The surface covered by this antibody Fv is a mostly helical patch on an HTH merR-type domain-containing protein from Actinomycetes, where acidic side chains lie beside hydrophobic ones. Nothing here draws on measured binding data; every structure and effect is predicted.

Target sequence: MTTYRISQLAERSGVPATTLRFYEDAGLLPADRTPSGYRVYGEDAVERLAFISSAKLLGLALEEIRELLDVREEGVCASVRARMLPLAADRIAETDGRIAELRAFSAWCRRIGSGSFAAGHRTARKPCP

Starting design: VH: QVQLKQSDAELVKPGASVKISCKASGYTFTSSSIHWVKQKPEQGLDWIGYIIPILGFEKYNEKFKDKVTLTADKSSSTASMHLNSLTSEDSAVYFCKRAKIRGDYWGQGTTLTVSS VL: DILMTQSHKFMSTSVGDRVSITCKASQDIRGYLAWYQQKPGRSPKVLIYSGYNRYTGVPDRFTGSGSGTDFTLTISNVQSEDLTDYFCQQYKKSPYTFGVGTKLELK

The predicted pose of the binder on its target:
Amino acid sequence: MTTYRISQLAERSGVPATTLRFYEDAGLLPADRTPSGYRVYGEDAVERLAFISSAKLLGLALEEIRELLDVREEGVCASVRARMLPLAADRIAETDGRIAELRAFSAWCRRIGSGSFAAGHRTARKPCP
Amino acid sequence: QVQLKQSDAELVKPGASVKISCKASGYTFTSSSIHWVKQKPEQGLDWIGYIIPILGFEKYNEKFKDKVTLTADKSSSTASMHLNSLTSEDSAVYFCKRAKIRGDYWGQGTTLTVSS
Amino acid sequence: DILMTQSHKFMSTSVGDRVSITCKASQDIRGYLAWYQQKPGRSPKVLIYSGYNRYTGVPDRFTGSGSGTDFTLTISNVQSEDLTDYFCQQYKKSPYTFGVGTKLELK
Repeated sequence: MTTYRISQLAERSGVPATTLRFYEDAGLLPADRTPSGYRVYGEDAVERLAFISSAKLLGLALEEIRELLDVREEGVCASVRARMLPLAADRIAETDGRIAELRAFSAWCRRIGSGSFAAGHRTARKPCP
Repeated sequence: QVQLKQSDAELVKPGASVKISCKASGYTFTSSSIHWVKQKPEQGLDWIGYIIPILGFEKYNEKFKDKVTLTADKSSSTASMHLNSLTSEDSAVYFCKRAKIRGDYWGQGTTLTVSS
Repeated sequence: DILMTQSHKFMSTSVGDRVSITCKASQDIRGYLAWYQQKPGRSPKVLIYSGYNRYTGVPDRFTGSGSGTDFTLTISNVQSEDLTDYFCQQYKKSPYTFGVGTKLELK
């Protein structure tokens, strides 16, 4: 049975140790303790952290994520998945729109920076974000 | 600033239904789940269930599954608990609460009295 | 369901004393435990989460300890406003059950 100390879990999961401590303090990632008092985590912690990261991308708050983690462990995933799919679709649409906005602004910045008139042009001197 | 305002005390007859509301203010309603808790006089607390407003997802304690229905109205920032087929065993104080990490907020409680 | 047992419904103490309130889970809940204080006619107020972490604004005299199945809330230097009810709650697995409570009374 593989166990991890907090630094090993950070490496394994890609989540910084300070974030792991915050998650533990918030009740998302409770740890077992060694006899000497060090935190230890099992492989289920890695899967839990992957879910937390994905759910945050959907805009869920950490308390809701903790509650969904408990439901997921109970095996009632289908109804949760069905509720999450429209949310994920909305988030994808928002992100695509944001990418399009950034690309347009980048193109505007390049025209200003590469054009011989950009330095003297009052409207062209608006900063890029 | 975060505030959960519950509806007023109710006095109802056995067999009726009742709705207890919980209006949220001072935060974005969809950002947290709303939990419901029952407290009978001189007894402990019973966890009823929660609703996650952004998902419309409800989880119930099996003890209350046939008694209680939880809803949330995002436009009015109001969570509601519907109790059906009331008996004297349903007489209690009912609390809504928002669990937010490092900030746990409770409504003031709604006293329900079921009496003939 | 996970049963939460508080072995003493009533405990007597004096202002300035140290008192420990216990809570036992019927199965391993790791550290998924909270302690609540409730004054008469008021809503519960969380004191401790994750078994040992004090919520913001909770006085240092309140200390949570334990893990697994056995948990303790210790109140050092008891104040008169501390003479009220205390509940534990597990949030490891739904239903998120409470202990029946311990009333702390003046000796």

Numbering is sequential along each chain. Binder residues carry a VH or VL label, and unlabelled residues are the target's.

The first step changed Y to N at VL position 91, where the tyrosine only grazed R66. The change increased predicted affinity and became the running best. The asparagine hydrogen-bonded to R66 through both backbone and side chain, which probably outweighed a lost bond between VH S32 and E64.

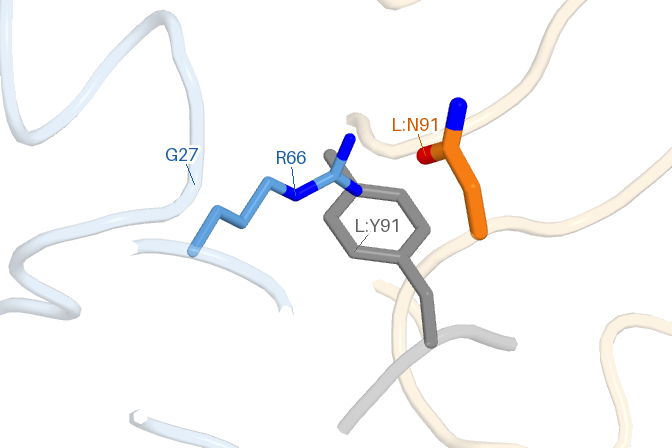
Y to N at VL position 91 near G27 and R66, with the old side chain gray, the new one orange and target residues blue. Dashes in these pictures mark polar contacts in a single prediction; the text follows the consensus of the predictions, so the two can differ.

Step two changed G to D at VH position 56, whose backbone hydrogen-bonded to R83. The modelled complex showed impaired binding, and the mutation was dropped. Aspartate kept that bond but formed no salt bridge, while VH K100 lost its bridge to E63. An unpaired acid may be costly on this acidic surface.

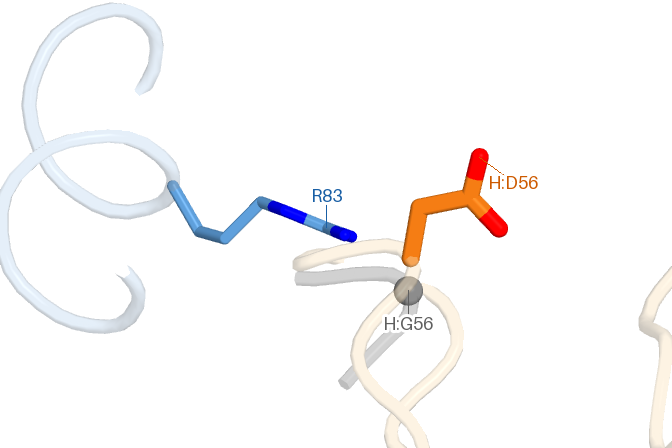
G to D at VH position 56, beside R83.

Step three changed S to V at VH position 31, Y to L at VH 50 and L to E at VH 55. The serine had skimmed A61, E63 and E64, the tyrosine lay against E67, and the leucine nestled among L68, R83, M84 and L87. The result was a steep decline in predicted binding, with no reliable pose. Burying glutamate in a largely hydrophobic patch is a plausible cause, though untested alone.

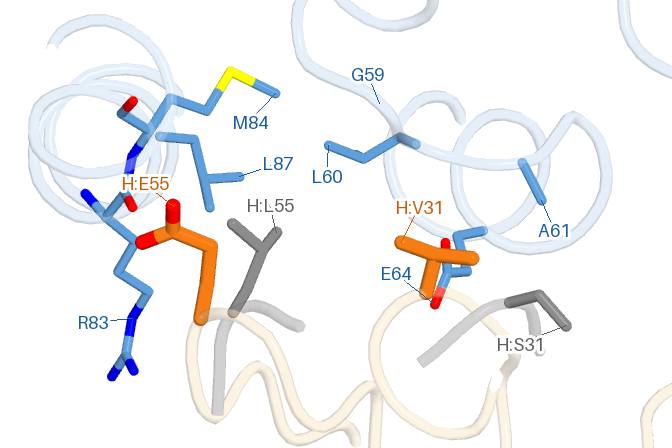
L to E at VH 55 and S to V at VH 31, overlaid on the earlier pose near A61, M84 and L87.

Step four changed S to T at VH position 32, S to W at VH 33 and R to I at VL 30. These had respectively brushed E64, hydrogen-bonded to E67 and formed a salt bridge with D32. The variant was predicted to be a far looser partner and could not be placed with confidence. Tryptophan may have crowded E67, and isoleucine cannot pair with an acid.

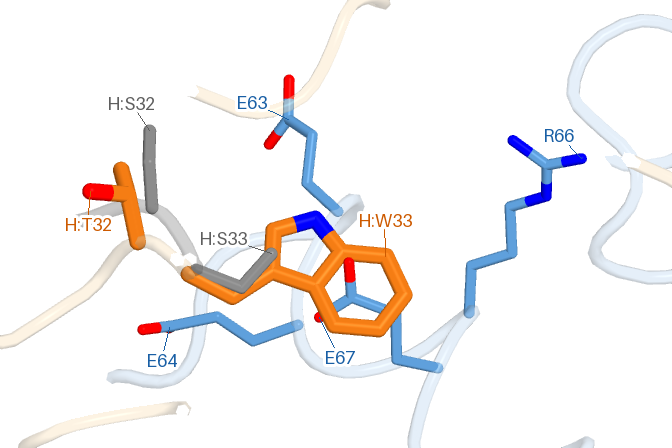
S to W at VH 33 and S to T at VH 32, overlaid on the earlier pose near E64 and E67.

Step five changed S to R at VH position 31, marginally in contact with A61, E63 and E64, and I to L at VH 54, which rested on L60 and L87. Modelled binding appeared enhanced, and both were kept. Arginine hydrogen-bonded to the G59 backbone and lay against A61, while leucine added G59 to its contacts. Together they seemed to cover this target loop more fully.

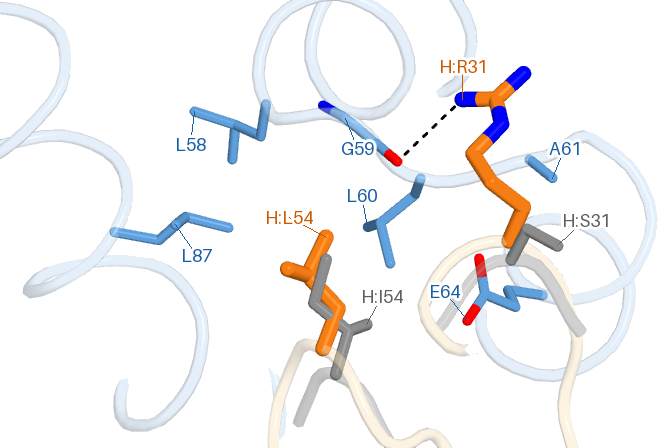
I to L at VH 54 and S to R at VH 31, near G59, L60, A61 and L87.

Step six changed K to R at VL position 93, which scarcely reached D70. Predicted affinity was essentially unaltered, so the running best stood. Arginine only grazed D70 and E74, apparently exchanging one loosely engaged positive charge for another.

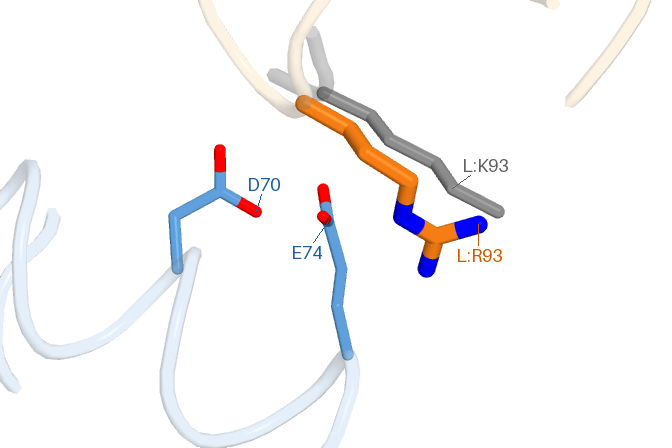
K to R at VL position 93, near D70 and E74.

Step seven changed Y to G at VH position 50, I to L at VH 52 and R to Q at VL 30. The tyrosine had covered E67, the isoleucine E64 and L68, and the arginine had engaged P30, A31 and D32. Computed binding was severely impaired, and no dependable pose emerged. Removing a central ring and a salt bridge together probably cost too much.

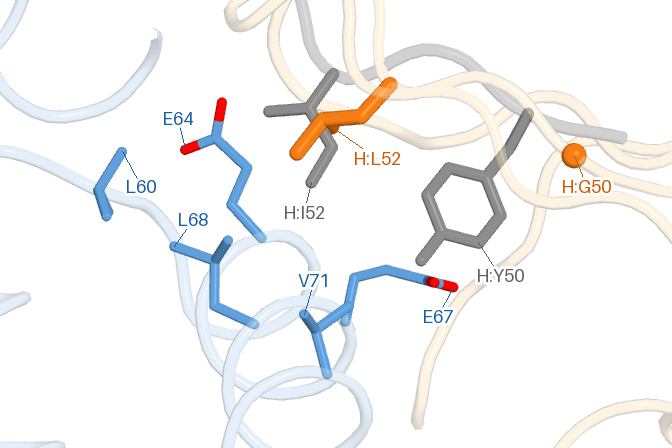
I to L at VH 52 and Y to G at VH 50, near E64, E67 and L68.

Step eight changed F to L at VH position 57, I to H at VH 101, R to Y at VL 30 and N to Y at VL 91. The phenylalanine had touched L68, V71 and V80, and the isoleucine A26, L62 and E63. The arginine was bridged to D32, and the asparagine by now only brushed R66. Predicted binding declined, and the set was discarded. VL Y91 engaged R66, but leucine lost both valines, histidine lost L62 and the salt bridge vanished, losses that likely dominated.

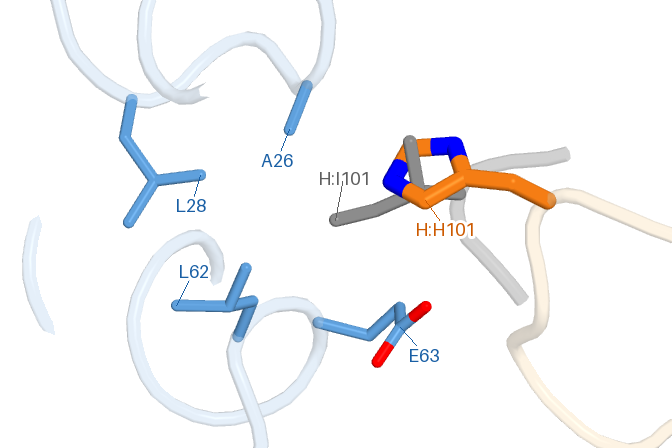
I to H at VH position 101, near A26, L62 and E63.

Step nine changed R to L at VH position 31, Y to R at VH 50 and F to R at VH 57, replacing residues that met G59 and A61, E67, and L68, V71 and V80, respectively. The model indicated a much looser partner, without a trustworthy pose. Leucine cannot replace arginine's hydrogen bond, and charged side chains may be poor substitutes for the packed rings.

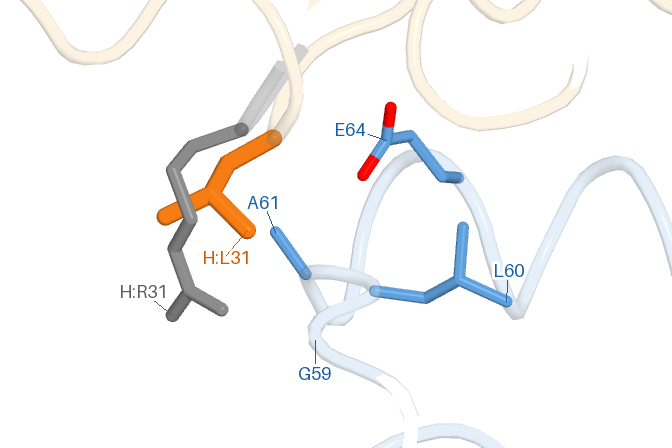
R to L at VH position 31, overlaid on the earlier pose near G59 and A61.

Step ten changed S to A at VH position 32, Y to L at VL 32 and N to Y at VL 91. The serine and asparagine had lightly touched E64 and R66, and the tyrosine rested on G27. Computed binding appeared stronger, and all three were carried forward. Alanine and leucine kept similar contacts, while the restored tyrosine's backbone bonded to R66. New hydrogen bonds from VL Y52 to D25 and VL Y96 to R66 suggested a better-seated VL, although VH I101 lost its bond to E63.

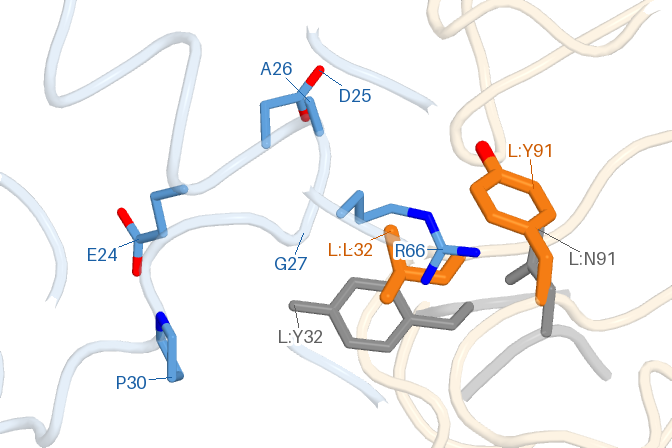
Y to L at VL 32 and N to Y at VL 91, near G27 and R66.

Step eleven changed A to G at VH position 99, which lightly touched E63 and E67. This sharply decreased predicted affinity. Glycine grazed only E63, and VH R31 lost its hold on G59 and A61. So small a direct loss hardly explains the outcome; the methyl group may have steadied the surrounding loops.

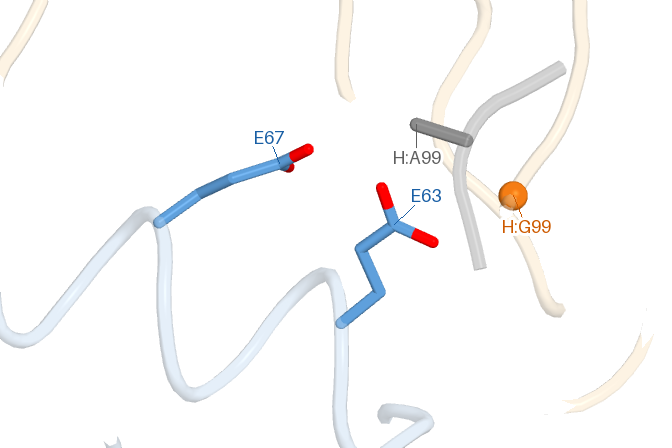
A to G at VH position 99, near E63 and E67.

Step twelve changed G to N at VH position 56, G to F at VH 103 and S to L at VL 50. The first had a backbone bond to R83, the second no stable contact, and the third skimmed D25 and A26. The modelled complex bound less well, so none was kept. Asparagine preserved the bond, phenylalanine found no steady partner, and leucine pressed against D25 and A26. Its bulk may have broken the bond from VL Y52 to D25, which disappeared along with that from VL Y96 to R66.

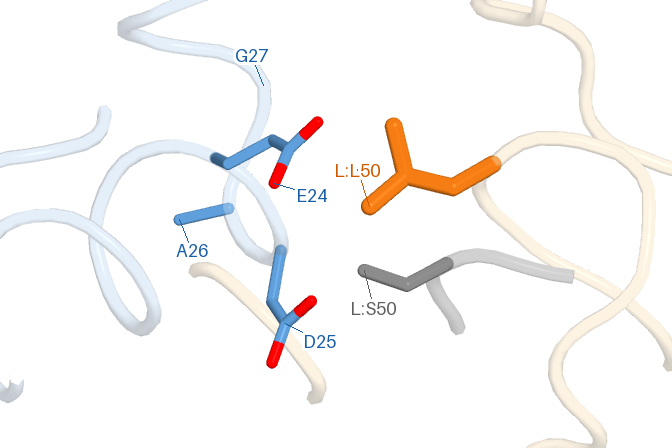
S to L at VL position 50, near D25 and A26.

Step thirteen changed S to D at VH position 33, A to L at VH 99, L to I at VL 32 and Y to F at VL 52. The serine and tyrosine had hydrogen-bonded to E67 and D25, the alanine bordered E63 and E67, and the leucine touched G27. Predicted binding fell heavily, and the pose was uncertain. Aspartate would likely repel E67, and phenylalanine lacks the hydroxyl for D25.

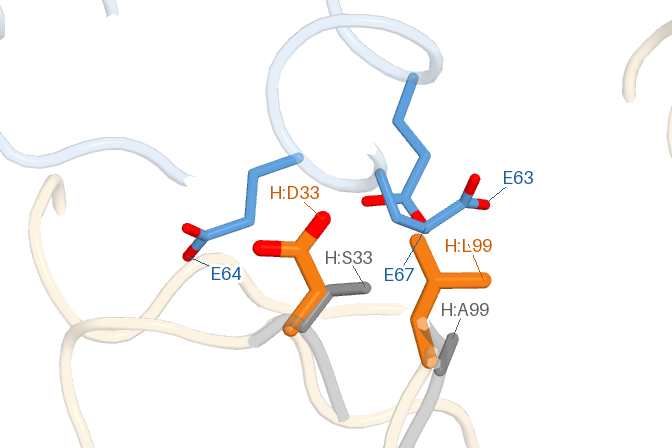
S to D at VH 33 and A to L at VH 99, overlaid on the earlier pose near E63 and E67.

Step fourteen changed I to P at VH position 52, G to Y at VH 56, I to V at VH 101 and L to V at VL 32. The old residues had contacted, in order, E64 and L68; R83; F22, A26, L62, E63 and R66; and G27. A far looser partner was predicted, with no convincing pose. Proline may have distorted CDR-H2, and the shorter valines may have left gaps.

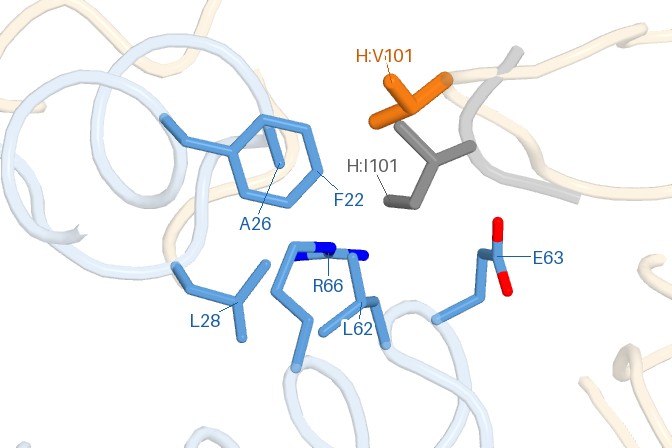
I to V at VH position 101, near F22, A26, L62 and R66.

Step fifteen changed I to M at VH position 52, F to Q at VH 57 and R to P at VH 102. These had lain against E64 and L68; L68, V71 and V80; and F22. Modelled binding appeared greatly diminished. Methionine kept its neighbours and added E67, but glutamine only skimmed the hydrophobic patch and proline left F22, so lost packing was the likely cause.

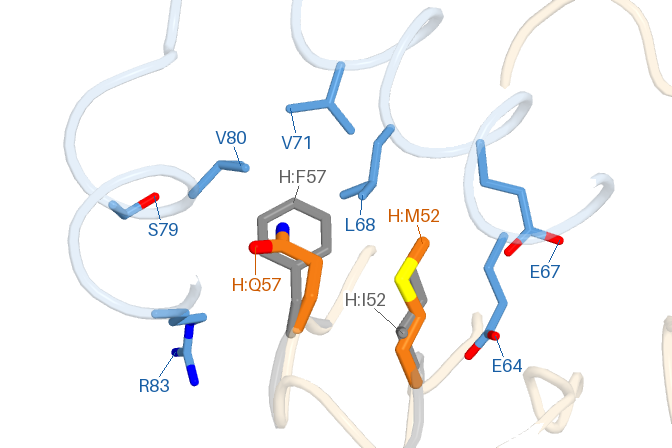
F to Q at VH 57 and I to M at VH 52, near L68, V71 and V80.

Step sixteen changed G to N at VH position 56, G to N at VL 31, K to R at VL 93 and S to D at VL 94. VH G56 and VL S94 had backbone bonds to R83 and D70, VL G31 had no lasting contact, and VL K93 grazed D70. The set increased predicted affinity and became the running best. Both backbone bonds survived, VL N31 hydrogen-bonded to D25, VL R93 formed a salt bridge with D70, and VH K59 formed one with E73. These gains apparently outweighed the like charges placing VL R93 near R72 and VL D94 near D70, though no single mutation could be credited.

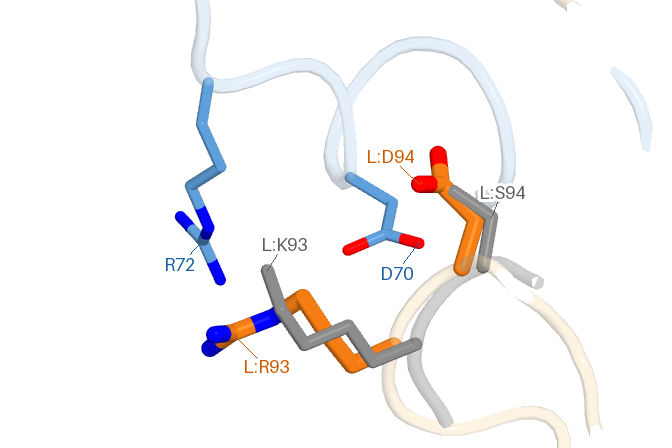
S to D at VL 94 and K to R at VL 93, near D70 and R72.

Step seventeen changed Y to A at VH position 50, A to Y at VH 99, S to Y at VL 50 and Y to E at VL 91. These had contacted E67, E63, the D25 backbone and R66, respectively. Computed binding was badly impaired. The new tyrosines hydrogen-bonded to R66 and the A26 backbone, but alanine left E67, glutamate kept only the backbone bond to R66, and VH K59 lost E73. The new bonds probably could not replace the lost packing and salt bridge.

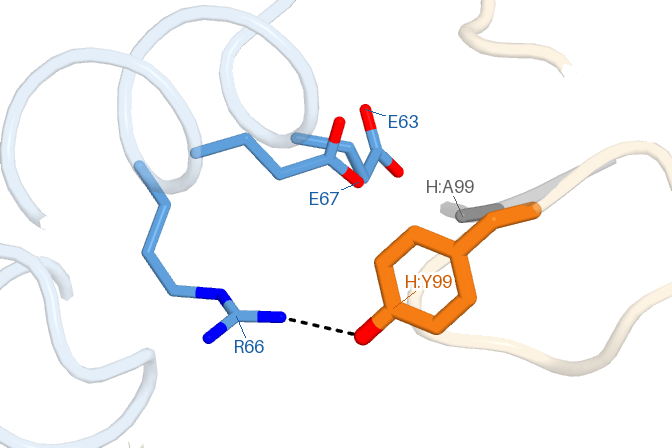
A to Y at VH position 99, near E63, R66 and E67.

The best design overall came from step sixteen and was predicted to bind far better than the start. It carried R31, A32, L54 and N56 in VH and N31, L32, R93 and D94 in VL, with tyrosine back at VL 91.

Final design: VH: QVQLKQSDAELVKPGASVKISCKASGYTFTRASIHWVKQKPEQGLDWIGYIIPLLNFEKYNEKFKDKVTLTADKSSSTASMHLNSLTSEDSAVYFCKRAKIRGDYWGQGTTLTVSS VL: DILMTQSHKFMSTSVGDRVSITCKASQDIRNLLAWYQQKPGRSPKVLIYSGYNRYTGVPDRFTGSGSGTDFTLTISNVQSEDLTDYFCQQYKRDPYTFGVGTKLELK

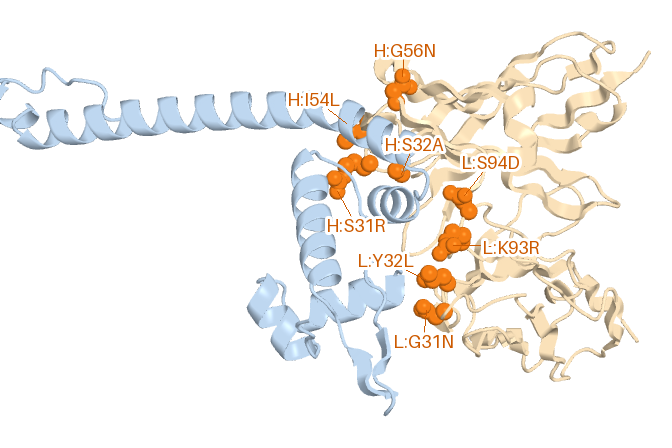
The final complex, with the target pale blue, the binder pale orange and side chains that differ from the start as orange spheres.

The predictions favored hydrophobic side chains at VH 52, 54, 55 and 57 over L60, L68, V71, V80, M84 and L87, and isoleucine at VH 101 against F22, A26 and L62. Around E67 they favored hydrogen-bond donors at VH 33 and 35, tyrosine at VH 50 and alanine at VH 99. At the rim they favored arginine at VH 31 for the G59 backbone, donors at VL 31, 50, 52 and 53 for D25, and positive charges at VL 93 and VH 59 for D70 and E73. They disfavored glycine at VH 99, aspartate at VH 56 and, on the evidence of combined mutations only, polar residues over the hydrophobic patch, an acid facing E67 and removal of the ring at VH 50 or 57.